# Fitting a minibinder to a MoeZ-like sulfurtransferase

The surface this binder covers is a stretch of β-strands and the hydrophobic side chains between them, bordered by loops near both ends of the target's chain. The target is a MoeZ-like sulfurtransferase from Campylobacterales, possibly a single domain of it, and the binder is a 69-residue miniprotein.

Target sequence: MSDKIPANVAVIDVRSATEYANGHIKGAINIEAGKLSATEFAAKLPKGKVVIMNCSAGGRSMEAFLKLKNAKVDVSKIFYFDANIKCDKSGTCEIKVNEPLG

Starting binder: LLFELEIEYHIRRGVEYIILRDLKDRYLALSLLPDGVARAKESESEGKTPEEAIEKAEKYFKERGYIPN

Backbone model:
Amino acid sequence: MSDKIPANVAVIDVRSATEYANGHIKGAINIEAGKLSATEFAAKLPKGKVVIMNCSAGGRSMEAFLKLKNAKVDVSKIFYFDANIKCDKSGTCEIKVNEPLG
Amino acid sequence: LLFELEIEYHIRRGVEYIILRDLKDRYLALSLLPDGVARAKESESEGKTPEEAIEKAEKYFKERGYIPN
Repeated sequence: MSDKIPANVAVIDVRSATEYANGHIKGAINIEAGKLSATEFAAKLPKGKVVIMNCSAGGRSMEAFLKLKNAKVDVSKIFYFDANIKCDKSGTCEIKVNEPLG
Repeated sequence: LLFELEIEYHIRRGVEYIILRDLKDRYLALSLLPDGVARAKESESEGKTPEEAIEKAEKYFKERGYIPN
């Protein structure tokens, strides 16, 4: 079990497999949501966990969230990082949150 | 600023938080908001402990109507 992600949390990296291989959050699972229908994506998500999605800048994660919500998938335990995230291959990440206005 | 991404999950007063620990042992609290976004105002969501980071984030987002008062 990963010591970096709690057992009741799953981090889902929605970027391409190439981007994931070049550096990702340690313990994250790669599911390229942009290539999947809402049904296909929902079926791949872990059950019984708080899901948090990341991409590079937050846009693809937000689109993945909306894809599920618009298809009437239960998104009550699904969230996305509103942040720019860059990780090296060791799993060390630079994170710049997309700050709210005001 | 580089993070060693040790992730913590916390619930405080009905709001869920994700805590990120950076390489300088500072903590950033991302509030898991009702519209699905995990968000922080960095200057108002960081602290020397997870509790401090959460307390600041709670105040900031409650005052701005992102989470219930």

Every structure here is a prediction, and every outcome reflects a computed rating of the interface, not a measurement. Each trial makes one substitution in the parent, the best design so far, and is compared with it.

## The start of the first strand

Q: What does L2K do near the binder's N-terminus?

A: It is predicted to be neutral. Lys2 rests against the target's Glu94 as Leu2 does, without forming a salt bridge. The starting design remains the parent.

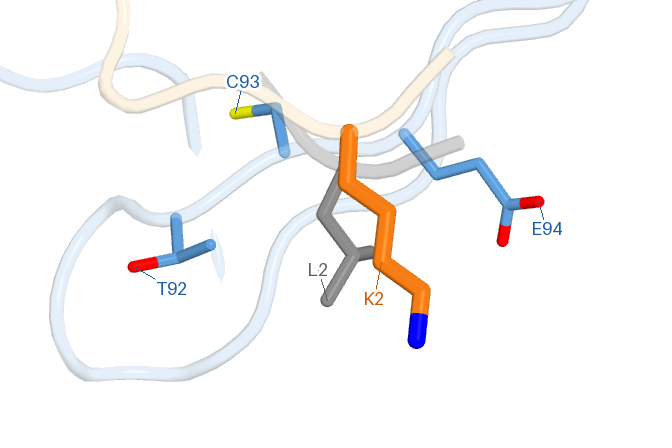
L2K near the target's Thr92, Cys93 and Glu94, with the old side chain gray, the new one orange and target residues blue. Only one of the repeated predictions is pictured each time, with dashes for its possible hydrogen bonds; the text goes by what most predictions agree on, which may be fewer bonds.

Q: How does E4I fare, two residues along?

A: Predicted affinity rises, and E4I is carried forward. Glu4 has no lasting contact with the target, whereas Ile4 packs against the target's Cys93 and Ile95 and takes over the backbone hydrogen bond to Cys93 from binder Phe3. Binder Leu2 now pairs with Ile95, so the strand has shifted register. Isoleucine favors β-strands and suits these nonpolar neighbors, which probably explains the gain.

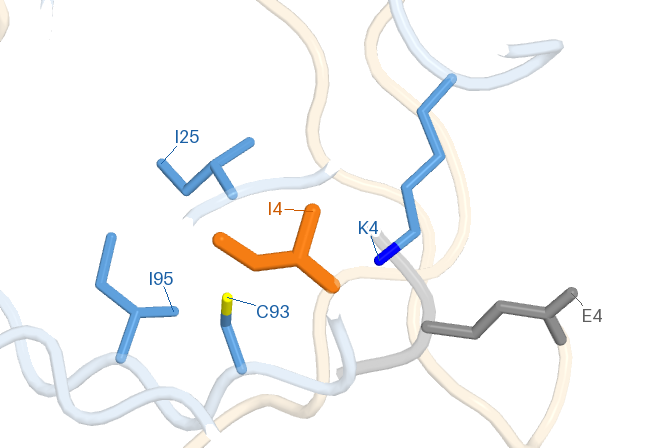
E4I with the target's Lys4, Ile25, Cys93 and Ile95.

## The fourth strand, its loop and the N-terminus

Q: What happens with E42S, in the loop after the fourth strand?

A: It scores level with the parent. Glu42 forms a salt bridge with the target's Lys96 but sits near the like-charged Glu99. Ser42 loses both interactions and adds a hydrogen bond to Glu99, so the effects may cancel.

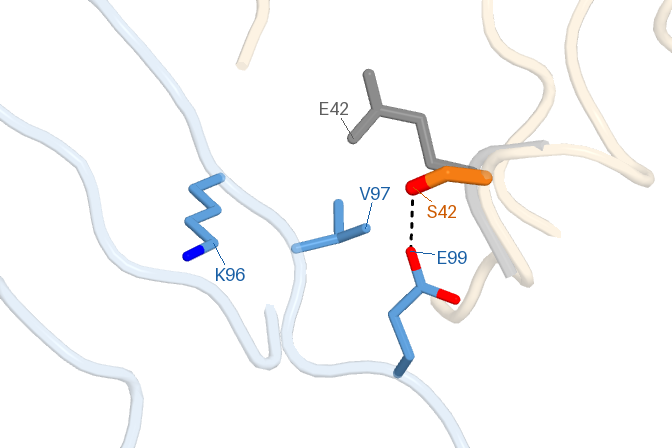
E42S beside the target's Lys96, Val97 and Glu99.

Q: What about R39F, on the fourth strand itself?

A: Predicted affinity holds steady. Arg39's salt bridge with the target's Asp82 goes, while Phe39 keeps the contact with Pro100 and adds one with Glu99. The salt bridge appears dispensable.

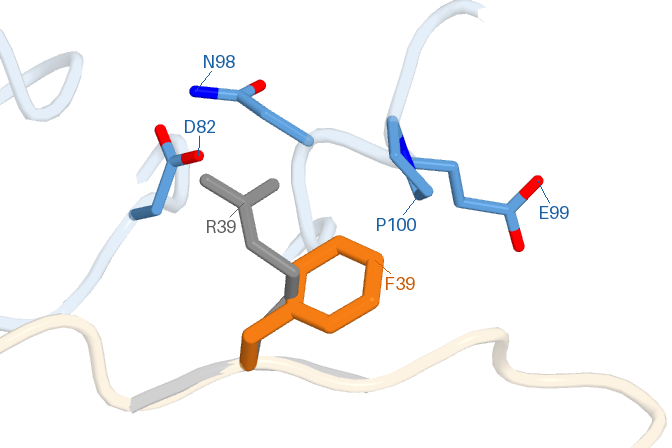
R39F among the target's Asp82, Asn98, Glu99 and Pro100.

Q: Does L2Q change the prediction?

A: No, it is predicted to be neutral. Leu2's packing and backbone hydrogen bond with the target's Ile95 disappear, and Gln2 only grazes Cys93 and Glu94. This end of the strand seems able to loosen at little cost.

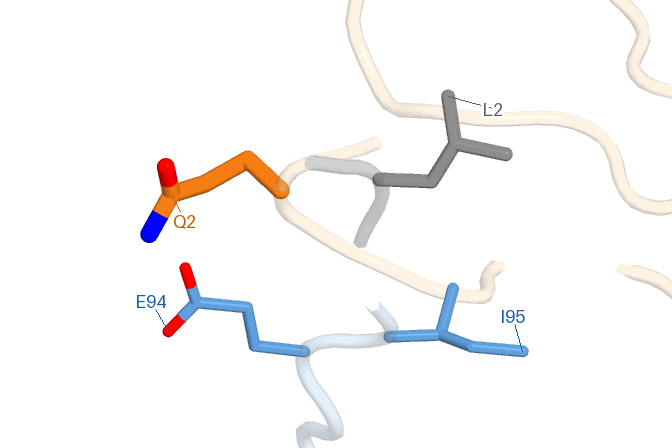
L2Q near the target's Glu94 and Ile95.

Q: How does E42L compare with the parent?

A: The two score about the same. Leu42 only brushes the target's Val97 and Glu99, giving up the Lys96 salt bridge and the hydrogen bond to Glu99. Relief from Glu99's negative charge may again compensate.

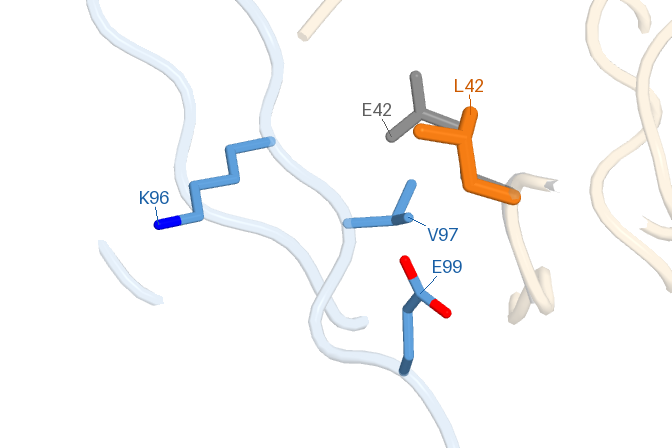
E42L with the target's Lys96, Val97 and Glu99.

Q: What does G36V do at the start of the fourth strand?

A: It is predicted to weaken binding sharply. Gly36 makes a backbone hydrogen bond with the target's Tyr80. Val36 presses against Phe65 and Phe79 instead, and that bond is lost, as is one between binder Ile7 and target Lys4. Glycine, with no side chain, probably lets the backbones approach more closely than branched valine can.

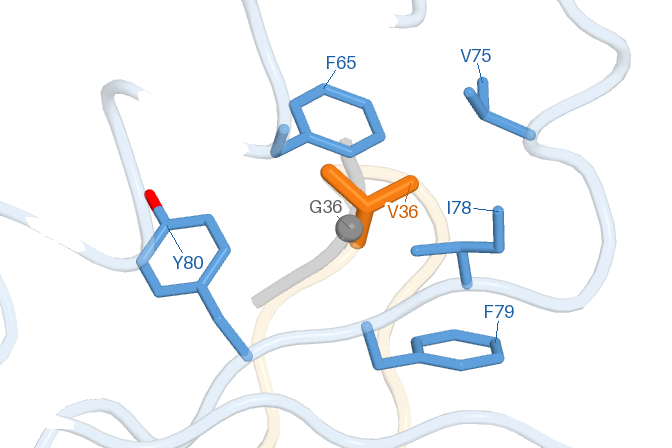
G36V with the target's Phe65, Phe79 and Tyr80.

## Along the first strand and across to the fourth

Q: What follows from placing an aromatic ring near the N-terminus with L2Y?

A: Predicted affinity is essentially unchanged. Tyr2 keeps the backbone hydrogen bond with the target's Ile95 but not leucine's packing against it, suggesting that this packing contributes little.

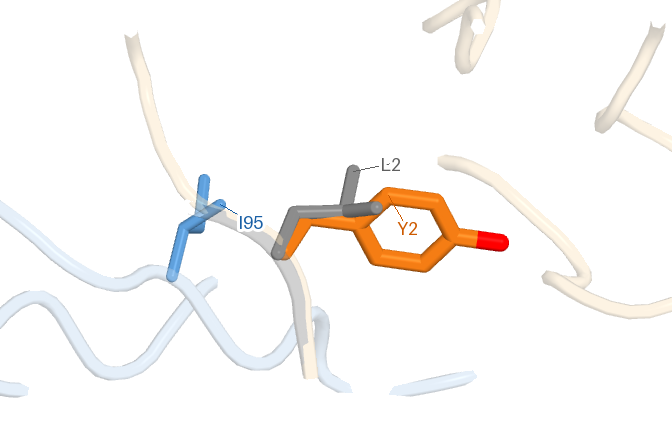
L2Y beside the target's Ile95.

Q: How does Y9I fare, further along the first strand?

A: It scores below the parent. Tyr9 touches both Val9 and Val50 of the target, while the shorter Ile9 reaches only Val9. Being hydrophobic is apparently not enough without the reach to cover both.

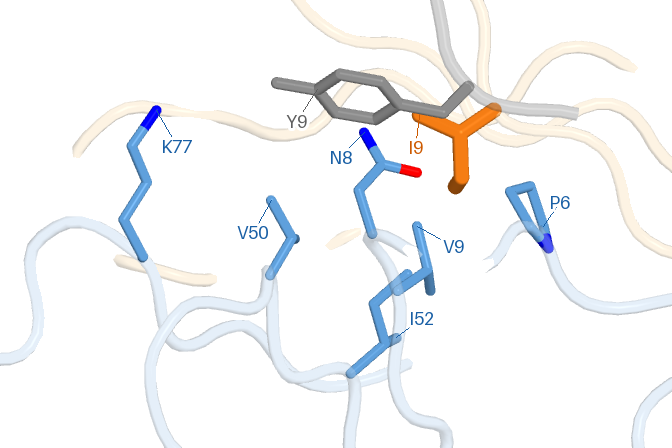
Y9I with the target's Pro6, Val9, Val50 and Ile52.

Q: What does reversing a charge with R39E do?

A: It is predicted to be neutral. Glu39 cannot form arginine's salt bridge with the target's Asp82, but it still lies against Pro100, a contact that arginine, phenylalanine and glutamate all make here.

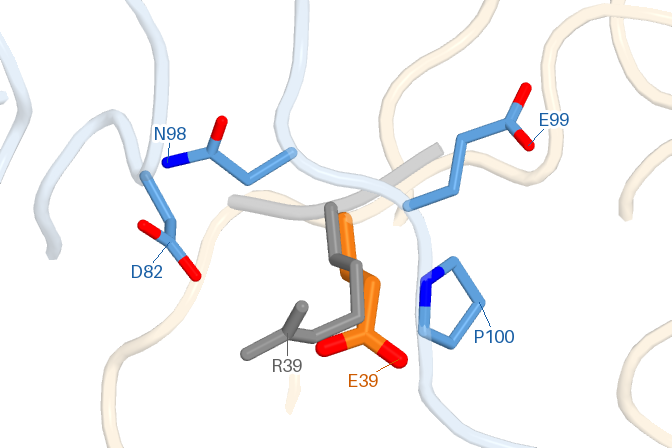
R39E near the target's Asp82, Glu99 and Pro100.

Q: How does L2K behave in the parent that carries E4I?

A: Once again, predicted affinity stays level. Lys2 retains the backbone hydrogen bond with the target's Ile95 and loses leucine's packing there, much as tyrosine does.

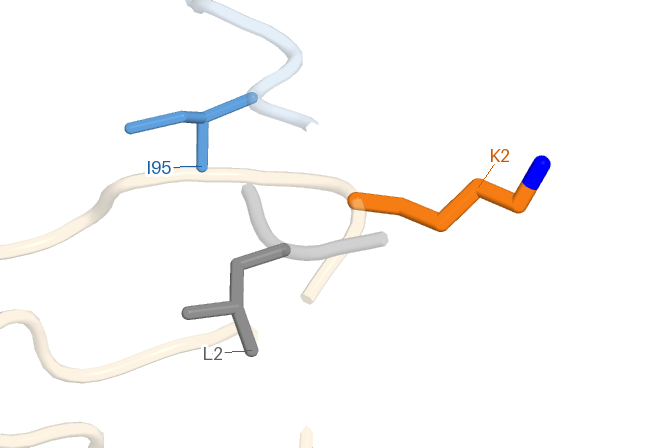
L2K beside the target's Ile95.

## The loops flanking the fourth strand

Q: What is the effect of A40M, just after the strand?

A: The substitution is predicted to be deleterious. Ala40 lies lightly against the target's Val97 to Pro100. Met40 packs against Val97, but binder Arg39 no longer packs against Pro100, nor Lys41 against Glu99. The longer side chain may push the loop away from the target.

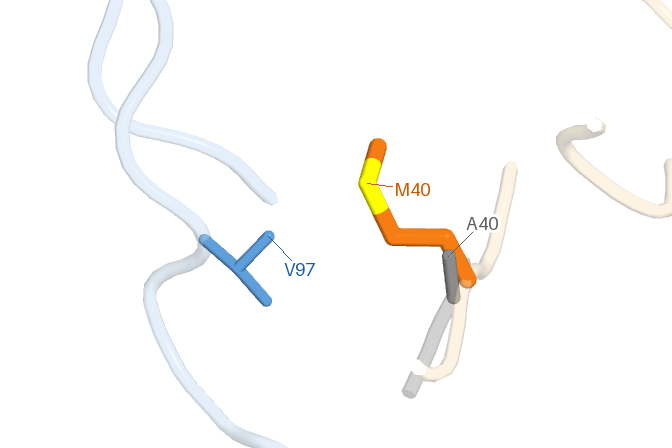
A40M next to the target's Val97.

Q: And D35N, just before the strand?

A: It scores on a par with the parent. Aspartate and asparagine both merely skim the target's Phe65 and Tyr80, so the charge seems to matter little.

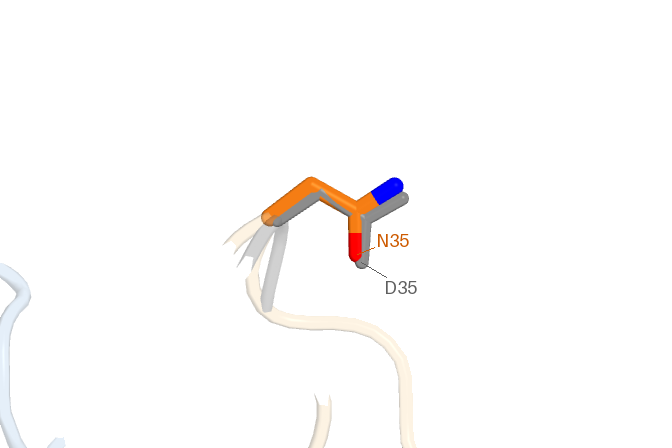
D35N, with no target residue close enough to be drawn.

## The far end of the first strand

Q: What does the polar substitution Y9Q do?

A: Predicted affinity falls. Gln9 gains a hydrogen bond to the target's Asn8 and still touches Val9, but like isoleucine it loses Val50. The new bond apparently does not make up for that.

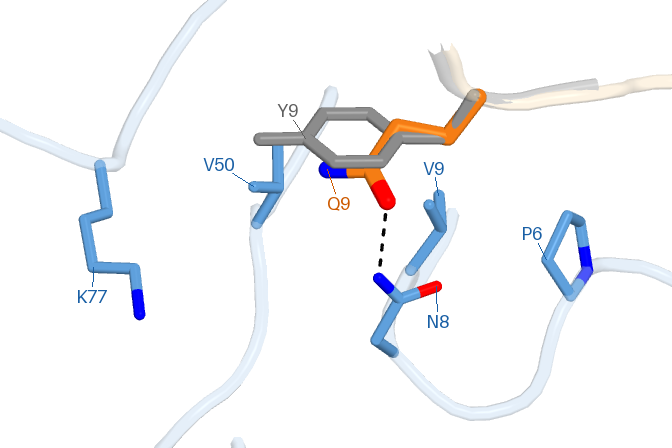
Y9Q with the target's Asn8, Val9 and Val50.

Q: How does Y9H compare?

A: It is predicted to be neutral, so tyrosine stays. His9 also bonds to the target's Asn8, yet keeps both Val9 and Val50. Across the variants here, the outcome tracks contact with Val50, which a flat ring seems well shaped to make.

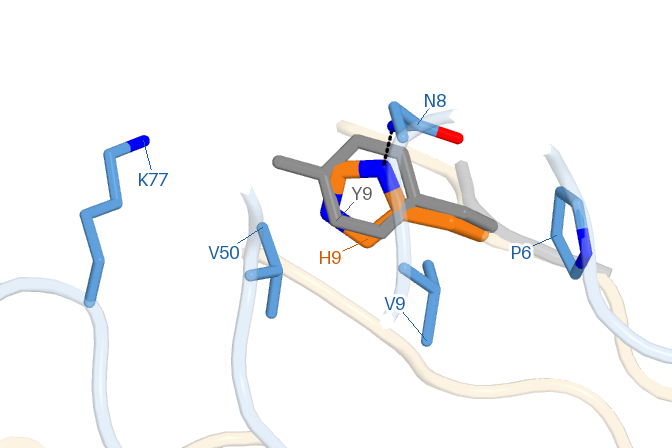
Y9H with the target's Asn8, Val9 and Val50.

## The third and fourth strands

Q: What happens with S31V, on the third strand?

A: It scores far above the parent and is carried forward. Neither Ser31 nor Val31 makes lasting contact with the target, so direct contacts do not explain this. Elsewhere, binder Ile4 gains packing with target Ile25, Leu20 with Phe81 and Tyr66 with Pro100, while other contacts fade. Valine favors β-strands and may steady the binder's sheet.

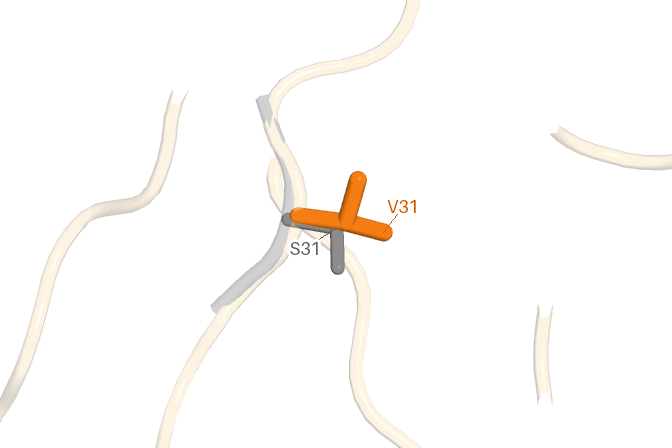
S31V, with no target residue near enough to be drawn.

Q: What does A38P do in the fourth strand?

A: Predicted affinity falls steeply. Ala38 makes a backbone hydrogen bond with the target's Tyr80, which Pro38 loses while packing against Phe79. Proline has no amide hydrogen to donate and fits poorly in strands, so it probably disrupts the pairing.

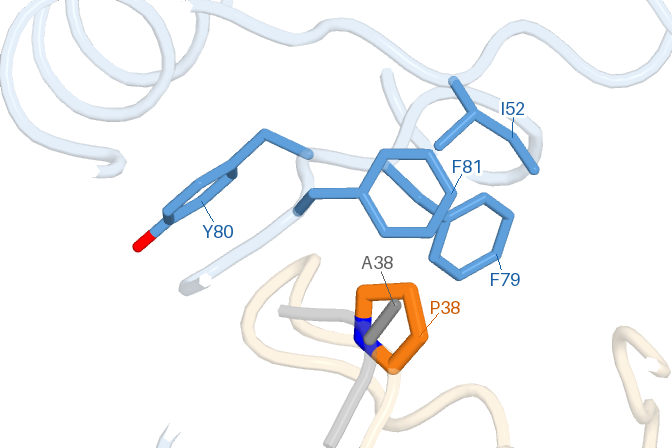
A38P with the target's Ile52, Phe79, Tyr80 and Phe81.

## Back to the start of the first strand

Q: What is the effect of I4K?

A: It is predicted to weaken binding. Ile4 packs against the target's Ile25, Cys93 and Ile95, with backbone hydrogen bonds to Cys93 and target Lys4. The lysine only grazes the target's Asp3, Gly91 and Thr92, and binder Phe3 pairs with Cys93 again, as in the starting design. Like glutamate, a charged lysine seems unable to hold this hydrophobic site.

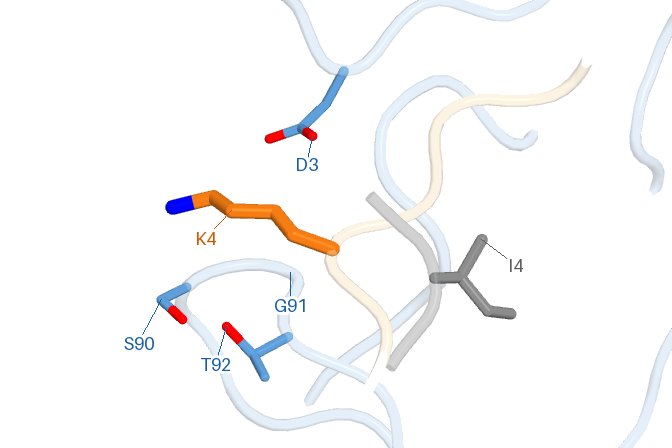
I4K near the target's Asp3, Ser90, Gly91 and Thr92, with the old binder laid onto the new pose.

Q: How does F3V fare next door?

A: It scores about even with the parent. Phe3 lies against the target's Thr92 and Glu94, which the smaller Val3 hardly reaches. Covering these polar residues with a ring appears to add little.

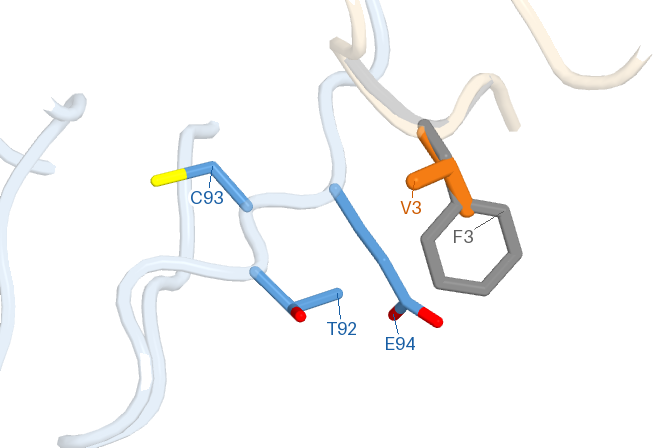
F3V with the target's Thr92, Cys93 and Glu94.

## What this target wants from a binder

The best design carries E4I and S31V. It scores far above the starting design, and its interface is predicted with confidence.

Final binder: LLFILEIEYHIRRGVEYIILRDLKDRYLALVLLPDGVARAKESESEGKTPEEAIEKAEKYFKERGYIPN

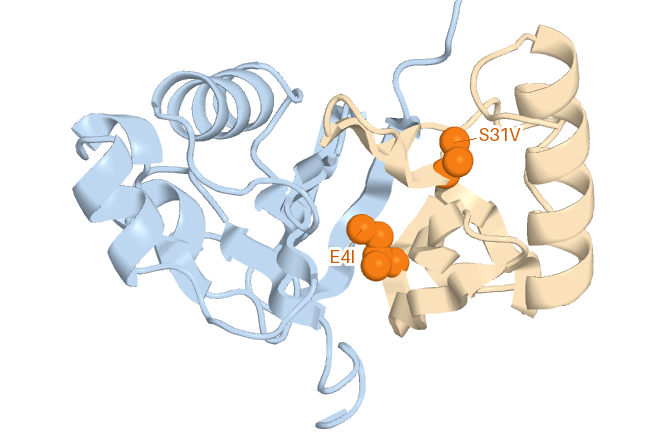
The final complex, with the target pale blue, the binder pale orange and the side chains that differ from the start as orange spheres.

The predictions favor backbone pairing along two of the target's strands. At Tyr80, they favor the binder's Gly36 and Ala38: valine at 36 and proline at 38 each lose a backbone hydrogen bond at a large predicted cost. At Cys93, they favor a hydrophobic strand residue such as Ile4, which also covers the target's Ile25 and Ile95, over a charged one.

Between these strands, the binder's Ile18, Leu20, Leu30 and Leu32 together cover the target's Ile52, Phe79, Phe81 and Ile95, though no trial varies them. Binder position 9 does best with a ring, tyrosine or histidine, that reaches the target's Val50. Position 40 prefers small alanine to methionine, and position 31 strongly prefers valine to serine, perhaps by supporting the binder's own fold.

Binder positions 2, 3, 35, 39 and 42 tolerate every substitution tried, even those that remove salt bridges. The predictions instead favor protecting the backbone pairing, keeping charge out of the hydrophobic site at position 4, and avoiding extra bulk where the two chains come close.